# Nanobody design against a DUF1292 domain-containing protein

Target, a DUF1292 domain-containing protein from Eubacteriales (possibly a single domain of it): MDGGIVMEHNPLMSFNDGLEITYSDLKHNNGEDYIILYFEKPNGKESGFNSAKLKYPGNTFSEVNGFNESEMEELMKHAAKTAPLALEFSKEDSVAEV

Starting nanobody (VHH, 121 residues): QVQLVESGGGSVQAGGSLRLSCAASGYTISDGIVAWFRQAPGKGDERVAVILPEDDATNYADSVKGRFTISQDNAKNTVYLQMNSLKPEDTALYYCASYKADANRGLLSNWGQGTQVTVSS

A model of the two together, with the target as the first chain:
């Protein structure tokens, strides 16, 4: 029995400033393949993290917590470089267990 | 014409170290993303380490974290994989790939042919 659908945070990239980017398993909606990128970064407070989600393709941010506008611009720059690779990795991951 | 050439493979005893090189030509490694993969006998490909050279950002598979280090030398247009505390389970063909996001539609990728690493117990 397969486990239920759980949002997976597959490792993608760790930055020197503490930002972590992870990606979801490959998803399908009306014949379109997509993923969610997850951004997490310590906010300098005990146990505190800033976070955001980005749907790719489409580059729509959601569930933004703690990041300001300047930080969100930086996240978009990181996403432009890494999201296409994350989508490719998610496709490879969906086949690799065979 | 992009070429990636791996070197540095060989045979070592468990606990030993090796450094692999992925030398690029026809392509500047700091313009994209470089990954090391490995394929062990009877297993699928495993993504071992990834580096985004421009941002100095990295990622490692859990199986190698703390033992392997990916790095770059842009002057030599080369990415390295330093492998320490090697285990028999690390025995595989290791190969590198480069990726460059294309603004219009995609991902350009190039692959090396690989270098064999054999770790004996």
């Amino acid at each position: 029995m397969d486990g239920g659908i759980v949002m997976e945070h597959n490792p993608l990239m760790s930055f020197n400033d503490g930002l972590e980017i992870t990606y979801s398993d490959l998803k399908h909606n009306n014949g379109e393949d997509y993923i969610i990128l997850y951004f997490e970064k310590p906010n300098g407070k005990e146990s505190g993290f800033n976070s955001a989600k980005l749907k790719y393709p489409g580059n729509t941010f959601s569930e933004v917590n703690g990041f300001n506008e300047s930080e969100m611009e930086e996240l978009m720059k990181h996403a432009a470089k890494t999201a296409p690779l994350a989508l490719e990795f998610s496709k490879e991951d969906s086949v690799a267990e065979v | 014409q992009v070429q990636l050439v791996e070197s540095g493979g060989g045979s070592v005893q468990a606990g030993g170290s090796l450094r692999l090189s992925c030398a690029a030509s026809g392509y500047t490694i700091s313009d994209g993303i470089v990954a090391w993969f490995r394929q062990a006998p009877g297993k699928g490909d495993e993504r071992v380490a990834v580096i985004l050279p421009e941002d100095d950002a990295t990622n490692y598979a859990d199986s190698v974290k703390g033992r392997f280090t990916i790095s770059q030398d842009n002057a030599k247009n080369t990415v390295y994989l330093q492998m320490n505390s090697l285990k028999p389970e690390d025995t595989a063909l290791y190969y590198c790939a480069s990726y460059k996001a294309d603004a219009n539609r995609g991902l350009l990728s190039n692959w090396g042919q690989g270098t064999q690493v054999t770790v004996s117990s």

The site combined target strand residues, including Pro11 to Phe15 and Tyr23, with a helical surface that included Lys81, Leu85 and Phe89. The nanobody's CDR2 lay along the strand and reached Lys81, while CDR1 and CDR3 met the helical surface. Framework Arg47 hydrogen-bonded to target Tyr23, leaned on Phe89 and formed salt bridges with Glu92 and Asp93.

Residues are numbered sequentially along each chain, without an antibody numbering scheme. All structures and binding changes here are computational predictions, not experimental observations. Each mutant was made from the running best and compared with it.

## 1. Leu107Gln

Leu107Gln, in CDR3, was predicted to impair binding. The leucine had rested against target Pro84, Leu85 and Glu88, whereas glutamine kept no lasting contact. Binder Ile33 also lost touch with target Thr82. A polar amide was probably a poor partner for the nonpolar surfaces of Pro84 and Leu85. The starting design remained the running best.

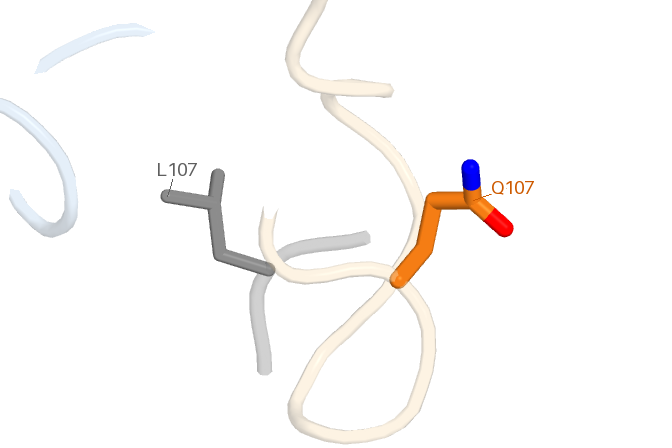
Leu107Gln with the old binder laid onto the new pose and no target residue near enough to draw; close-ups show old side chains in gray, new ones in orange and target residues in blue. The close-ups each come from a single predicted structure, whose polar contacts are dashed; the text counts only contacts that most of the models share.

## 2. Ala57Phe/Tyr99Phe

The calculation strongly disfavored Ala57Phe/Tyr99Phe, and the pair was dropped. CDR2 Ala57 had sat against target Met13 and Phe15, and CDR3 Tyr99 against Leu85 and Phe89. The mutant could not be placed reliably on the target, leaving no new contacts to read. Crowding at 57 was a plausible cause, since a ring replaced a methyl group, but the loss of the Tyr99 hydroxyl could also have mattered.

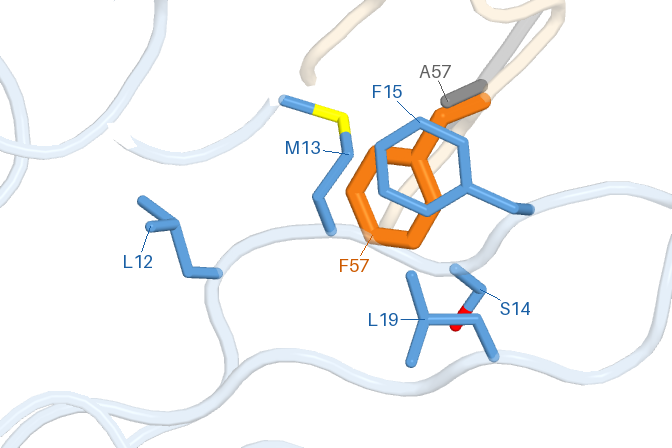
Ala57Phe, with the mutant laid onto the earlier design's pose, beside target Leu12, Met13, Ser14, Phe15 and Leu19.

## 3. Asn59Tyr

With Asn59Tyr in CDR2, predicted affinity rose. Asparagine had touched target Pro11 and Leu12, while tyrosine touched only Pro11, so the contacts alone did not explain the gain. Aromatic rings often stack well on proline, which may have helped here. This mutant became the running best.

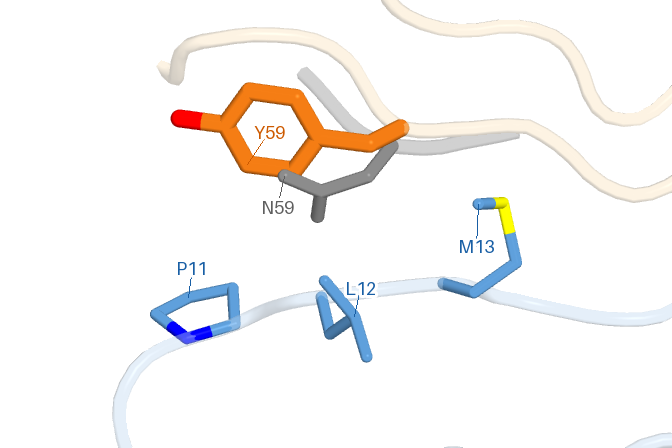
Asn59Tyr beside target Pro11, Leu12 and Met13.

## 4. Ile33Leu/Asp55Glu

The Ile33Leu/Asp55Glu mutant was predicted to bind more weakly and was set aside. In CDR1, leucine kept the isoleucine's contact with target Leu85 but lost Thr82. In CDR2, glutamate preserved the aspartate's contact with Phe15 and its salt bridge to Lys81, and also lay against that lysine. The shifted branch point at 33 may have loosened the fit to the helix, though neither edit was tested alone.

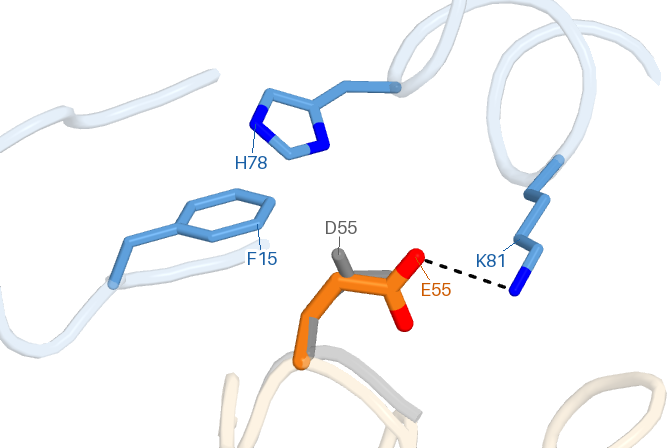
Asp55Glu with target Phe15, His78 and Lys81.

## 5. Glu54Trp

Predicted affinity fell sharply with Glu54Trp, in CDR2. The glutamate had formed a salt bridge with target Lys81. Tryptophan lay against the lysine but could not pair with its charge, and the salt bridge from binder Asp55 disappeared too. Nonpolar contact apparently could not make up for leaving Lys81 without either acidic partner. Glu54 was kept.

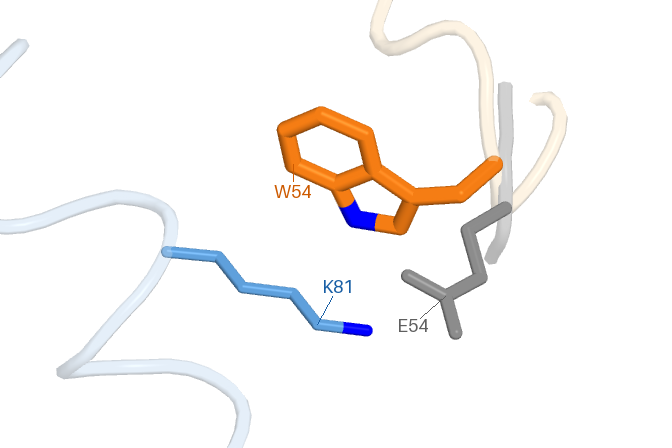
Glu54Trp next to target Lys81.

## 6. Asp56Lys

Asp56Lys, also in CDR2, was disfavored by the calculation and was not kept. Aspartate had only grazed target Asn16, and lysine brushed Ser14 and Asn16. Binder Asp55 even gained a hydrogen bond to target His78. These contacts did not account for the setback; the aspartate may have mattered more to the loop's shape than to the interface directly.

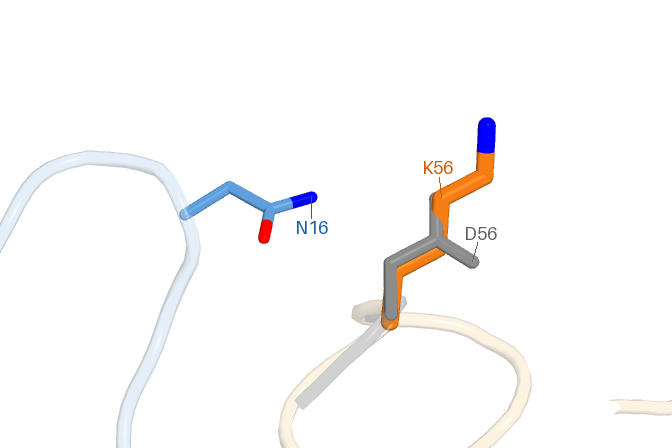
Asp56Lys near target Asn16.

## 7. Asp56Glu/Gly106Gln

Together, Asp56Glu/Gly106Gln were predicted to impair binding, leaving the running best unchanged. Glutamate skimmed target Asn16 just as aspartate had. In CDR3, the glycine's faint contact with Pro84 did not persist with glutamine, although binder Ala101 settled against that proline. Preserving the charge at 56 was not enough in this pair. Either edit could have disturbed its loop, and glycine in particular permits backbone angles that other residues resist.

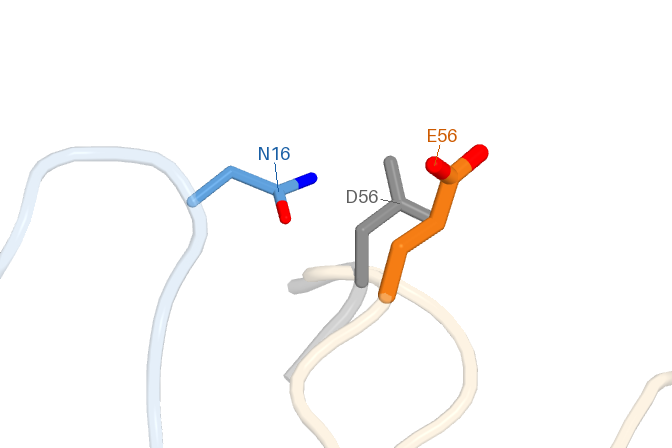
Asp56Glu near target Asn16.

## 8. Ala57Asn/Gly106Thr

Ala57Asn/Gly106Thr was predicted to bind far more weakly and was discarded. No dependable model of the complex emerged, so the fate of Ala57's contacts with target Met13 and Phe15, and of Gly106's light touch on Pro84, was unknown. A larger, polar residue may have suited the nonpolar surroundings of 57 poorly, while β-branched threonine may have strained CDR3.

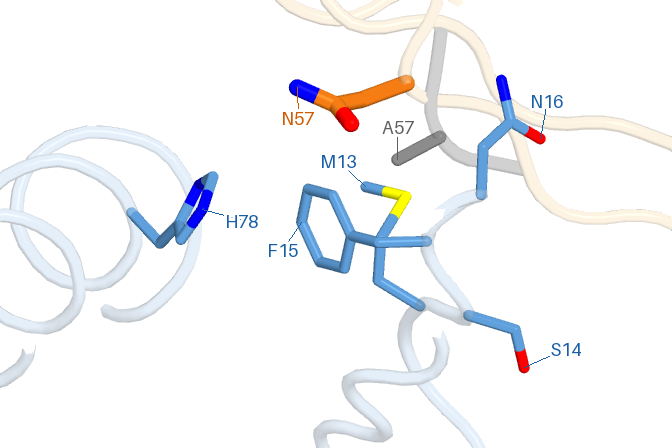
Ala57Asn among target Met13, Ser14, Phe15, Asn16 and His78.

## 9. Ala57Phe/Thr58Tyr

The CDR2 pair Ala57Phe/Thr58Tyr brought a steep fall in predicted affinity and was rejected. The binding arrangement was again too uncertain to interpret. Previously, the Thr58 backbone had hydrogen-bonded to the backbone of target Ser14, holding Ala57 close to Met13 and Phe15. Such close pairing may leave little room at 57. That fitted all three mutants that enlarged Ala57, although each carried a second edit.

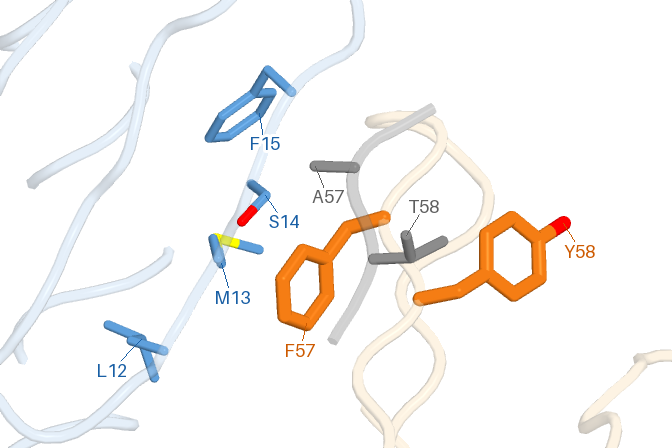
Ala57Phe/Thr58Tyr alongside target Leu12, Met13, Ser14 and Phe15.

## 10. Asp56Gln/Ala101Phe

The calculation disfavored Asp56Gln/Ala101Phe, so neither edit was carried forward. Glutamine turned a marginal contact with target Asn16 into a hydrogen bond. In CDR3, alanine had lightly touched Ala80, Lys81 and Pro84, and phenylalanine pressed on Pro84. Both looked like gains, and the contacts left the outcome unexplained. As with the other replacements of Asp56, a cost within the loop was possible.

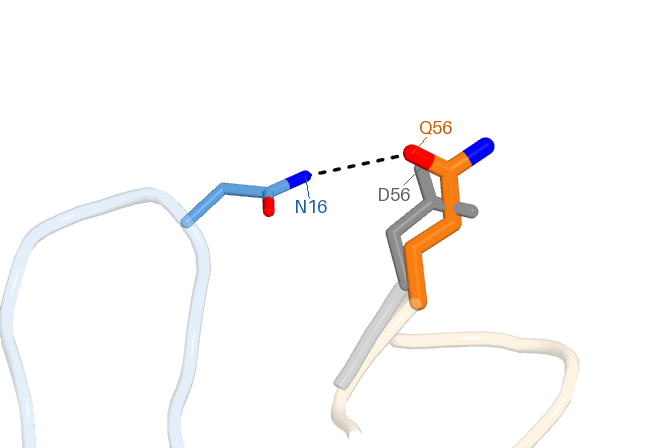
Asp56Gln with target Asn16.

## 11. Val50Met/Leu52Gln

Val50Met/Leu52Gln, both in CDR2, was predicted to improve binding. In the running best, Val50 had contacted only target Met13, whereas methionine reached Leu12, Met13, Leu85 and Phe89. Glutamine at 52 gave up the leucine's contacts with Met13 and Phe15 and lay against Lys81 instead.

Elsewhere, binder Asp55 met target His78 and hydrogen-bonded to it, Tyr59 gained Leu12, and Arg47 lost its salt bridge to Glu92. The long, flexible methionine plausibly filled nonpolar space between strand and helix, but its effect was not isolated. Both edits entered the running best.

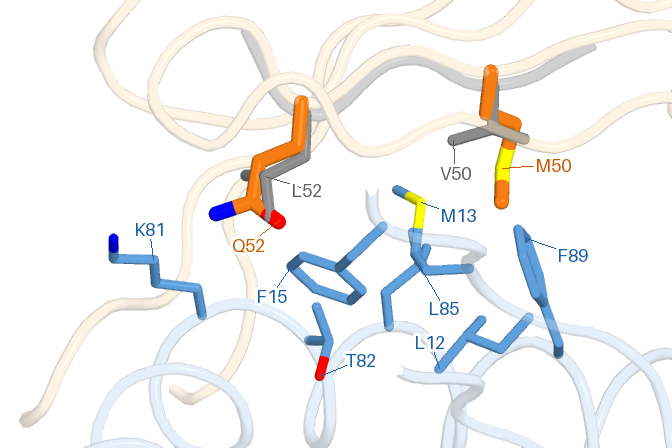
Val50Met/Leu52Gln with target Leu12, Met13, Phe15, Lys81, Thr82, Leu85 and Phe89.

## 12. Tyr59His/Tyr99Gly

The Tyr59His/Tyr99Gly mutant was predicted to bind much more weakly and was dropped. Histidine retained target Pro11 and Leu12 and added Met13, but glycine lost the contact that Tyr99 had made with Leu85. Binder Met50 came away from Leu12 and Met13, and Ile33 from Met13.

New contacts did not compensate: binder Leu108 met Leu85, Arg47 regained Glu92, and Asp56 hydrogen-bonded to Asn16. Removing the ring at 99 may have unsettled the nonpolar center of the interface, though His59 could have contributed.

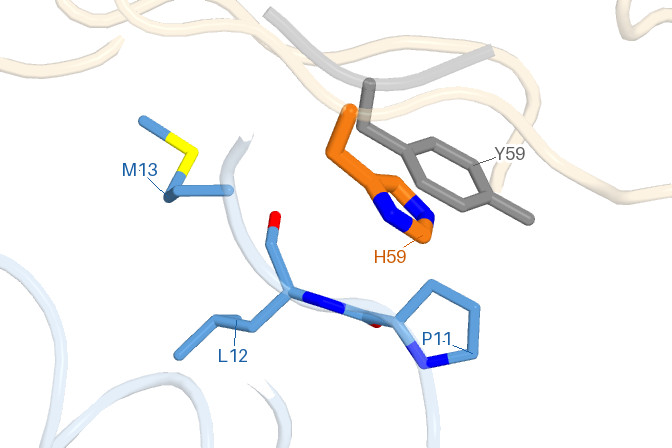
Tyr59His beside target Pro11, Leu12 and Met13.

## 13. Tyr99Ala/Leu107Ile

Predicted affinity dropped heavily with the CDR3 pair Tyr99Ala/Leu107Ile, which was not kept. Alanine made no stable contact with the target, and isoleucine held only Glu88, losing Pro84 and Leu85. Binder Leu108 again moved onto Leu85, while Met50 lost Leu12. Both edited positions had released Leu85, suggesting that side-chain reach and shape mattered here as well as hydrophobicity.

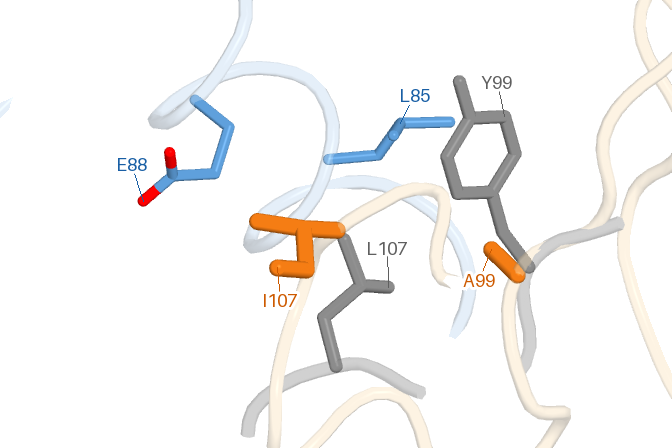
Tyr99Ala/Leu107Ile, with the old binder laid onto the new pose, near target Leu85 and Glu88.

## 14. Gln52Asp/Tyr59Asn

Gln52Asp/Tyr59Asn left predicted affinity about the same, and the running best stood. Aspartate stayed against target Lys81 and added a salt bridge, while asparagine touched Pro11 and Leu12 as tyrosine had. Binder Ser30 gained a backbone hydrogen bond to Lys81, and Arg47 recovered its bridge to Glu92. However, Ile33 lost Met13 and Asp55 lost His78. Since tyrosine at 59 had been favored earlier, the new charge pair may have offset its removal.

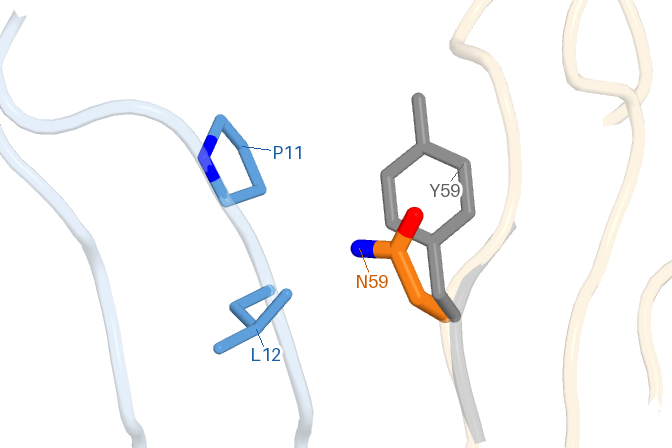
Tyr59Asn with target Pro11 and Leu12.

## 15. Tyr99His/Leu107Phe

Tyr99His/Leu107Phe was heavily disfavored by the calculation and was discarded. Histidine still touched target Leu85, and phenylalanine still covered Pro84, Leu85 and Glu88. The only loss was between binder Met50 and target Leu12, which hardly explained so large an effect. A smaller, more polar ring at 99 and a bulkier one at 107 may have reached the same partners with a poorer fit.

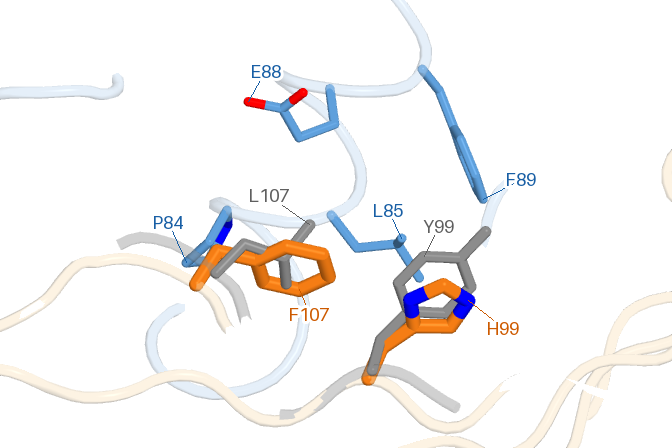
Tyr99His/Leu107Phe against target Pro84, Leu85, Glu88 and Phe89.

## 16. Gln52Leu/Asp55Tyr

The Gln52Leu/Asp55Tyr mutant was predicted to bind more tightly. The restored leucine regained target Met13 and Phe15 while keeping Lys81. Tyrosine lay against Phe15 and His78, giving up the aspartate's hydrogen bond to His78 and salt bridge to Lys81. That lysine still paired with binder Glu54 and gained a backbone hydrogen bond from Asp31. Fuller nonpolar and aromatic contact around Phe15 probably outweighed the lost polar bonds, though the two edits could not be separated. Both were carried forward.

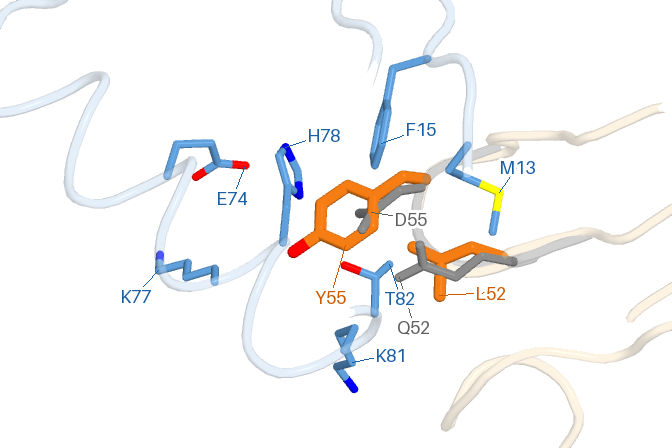
Gln52Leu/Asp55Tyr with target Met13, Phe15, Glu74, Lys77, His78, Lys81 and Thr82.

## The final design

Mutant 16 was the best overall: QVQLVESGGGSVQAGGSLRLSCAASGYTISDGIVAWFRQAPGKGDERVAMILPEYDATYYADSVKGRFTISQDNAKNTVYLQMNSLKPEDTALYYCASYKADANRGLLSNWGQGTQVTVSS

It differed from the start by Val50Met/Asp55Tyr/Asn59Tyr, all in CDR2, with position 52 back at leucine. It was predicted to bind far more tightly than the starting nanobody, and its interface was modelled with confidence.

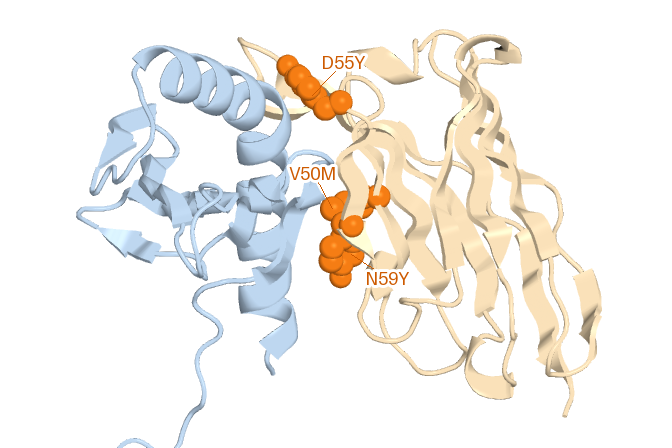
The final complex, with the target in pale blue, the binder in pale orange and the side chains that differ from the start as orange spheres.

## What this target wants from a binder

The predictions favored well-fitted nonpolar contact across the target's strand and helices. Binder Met50 spanned target Leu12, Met13 and Phe89, and Leu52 covered Met13, Phe15 and Lys81. Tyrosines suited position 55, against Phe15 and His78, and position 59, against Pro11 and Leu12. Ile33, Tyr99 and Leu107 surrounded target Leu85, while framework Phe37 met Phe89.

The favored designs also kept a few polar anchors: binder Glu54 paired with target Lys81, the Thr58 backbone with Ser14, and the unedited Arg47 with Tyr23 and Asp93. The acid at 55 appeared dispensable while Glu54 remained.

The calculations argued against swapping the acid at 54 for a bulky aromatic, putting a polar residue at 107, or replacing Asp56. On the less direct evidence of paired edits, they also favored keeping Ala57 small, Gly106 as glycine, and the particular shapes of Ile33, Tyr99 and Leu107.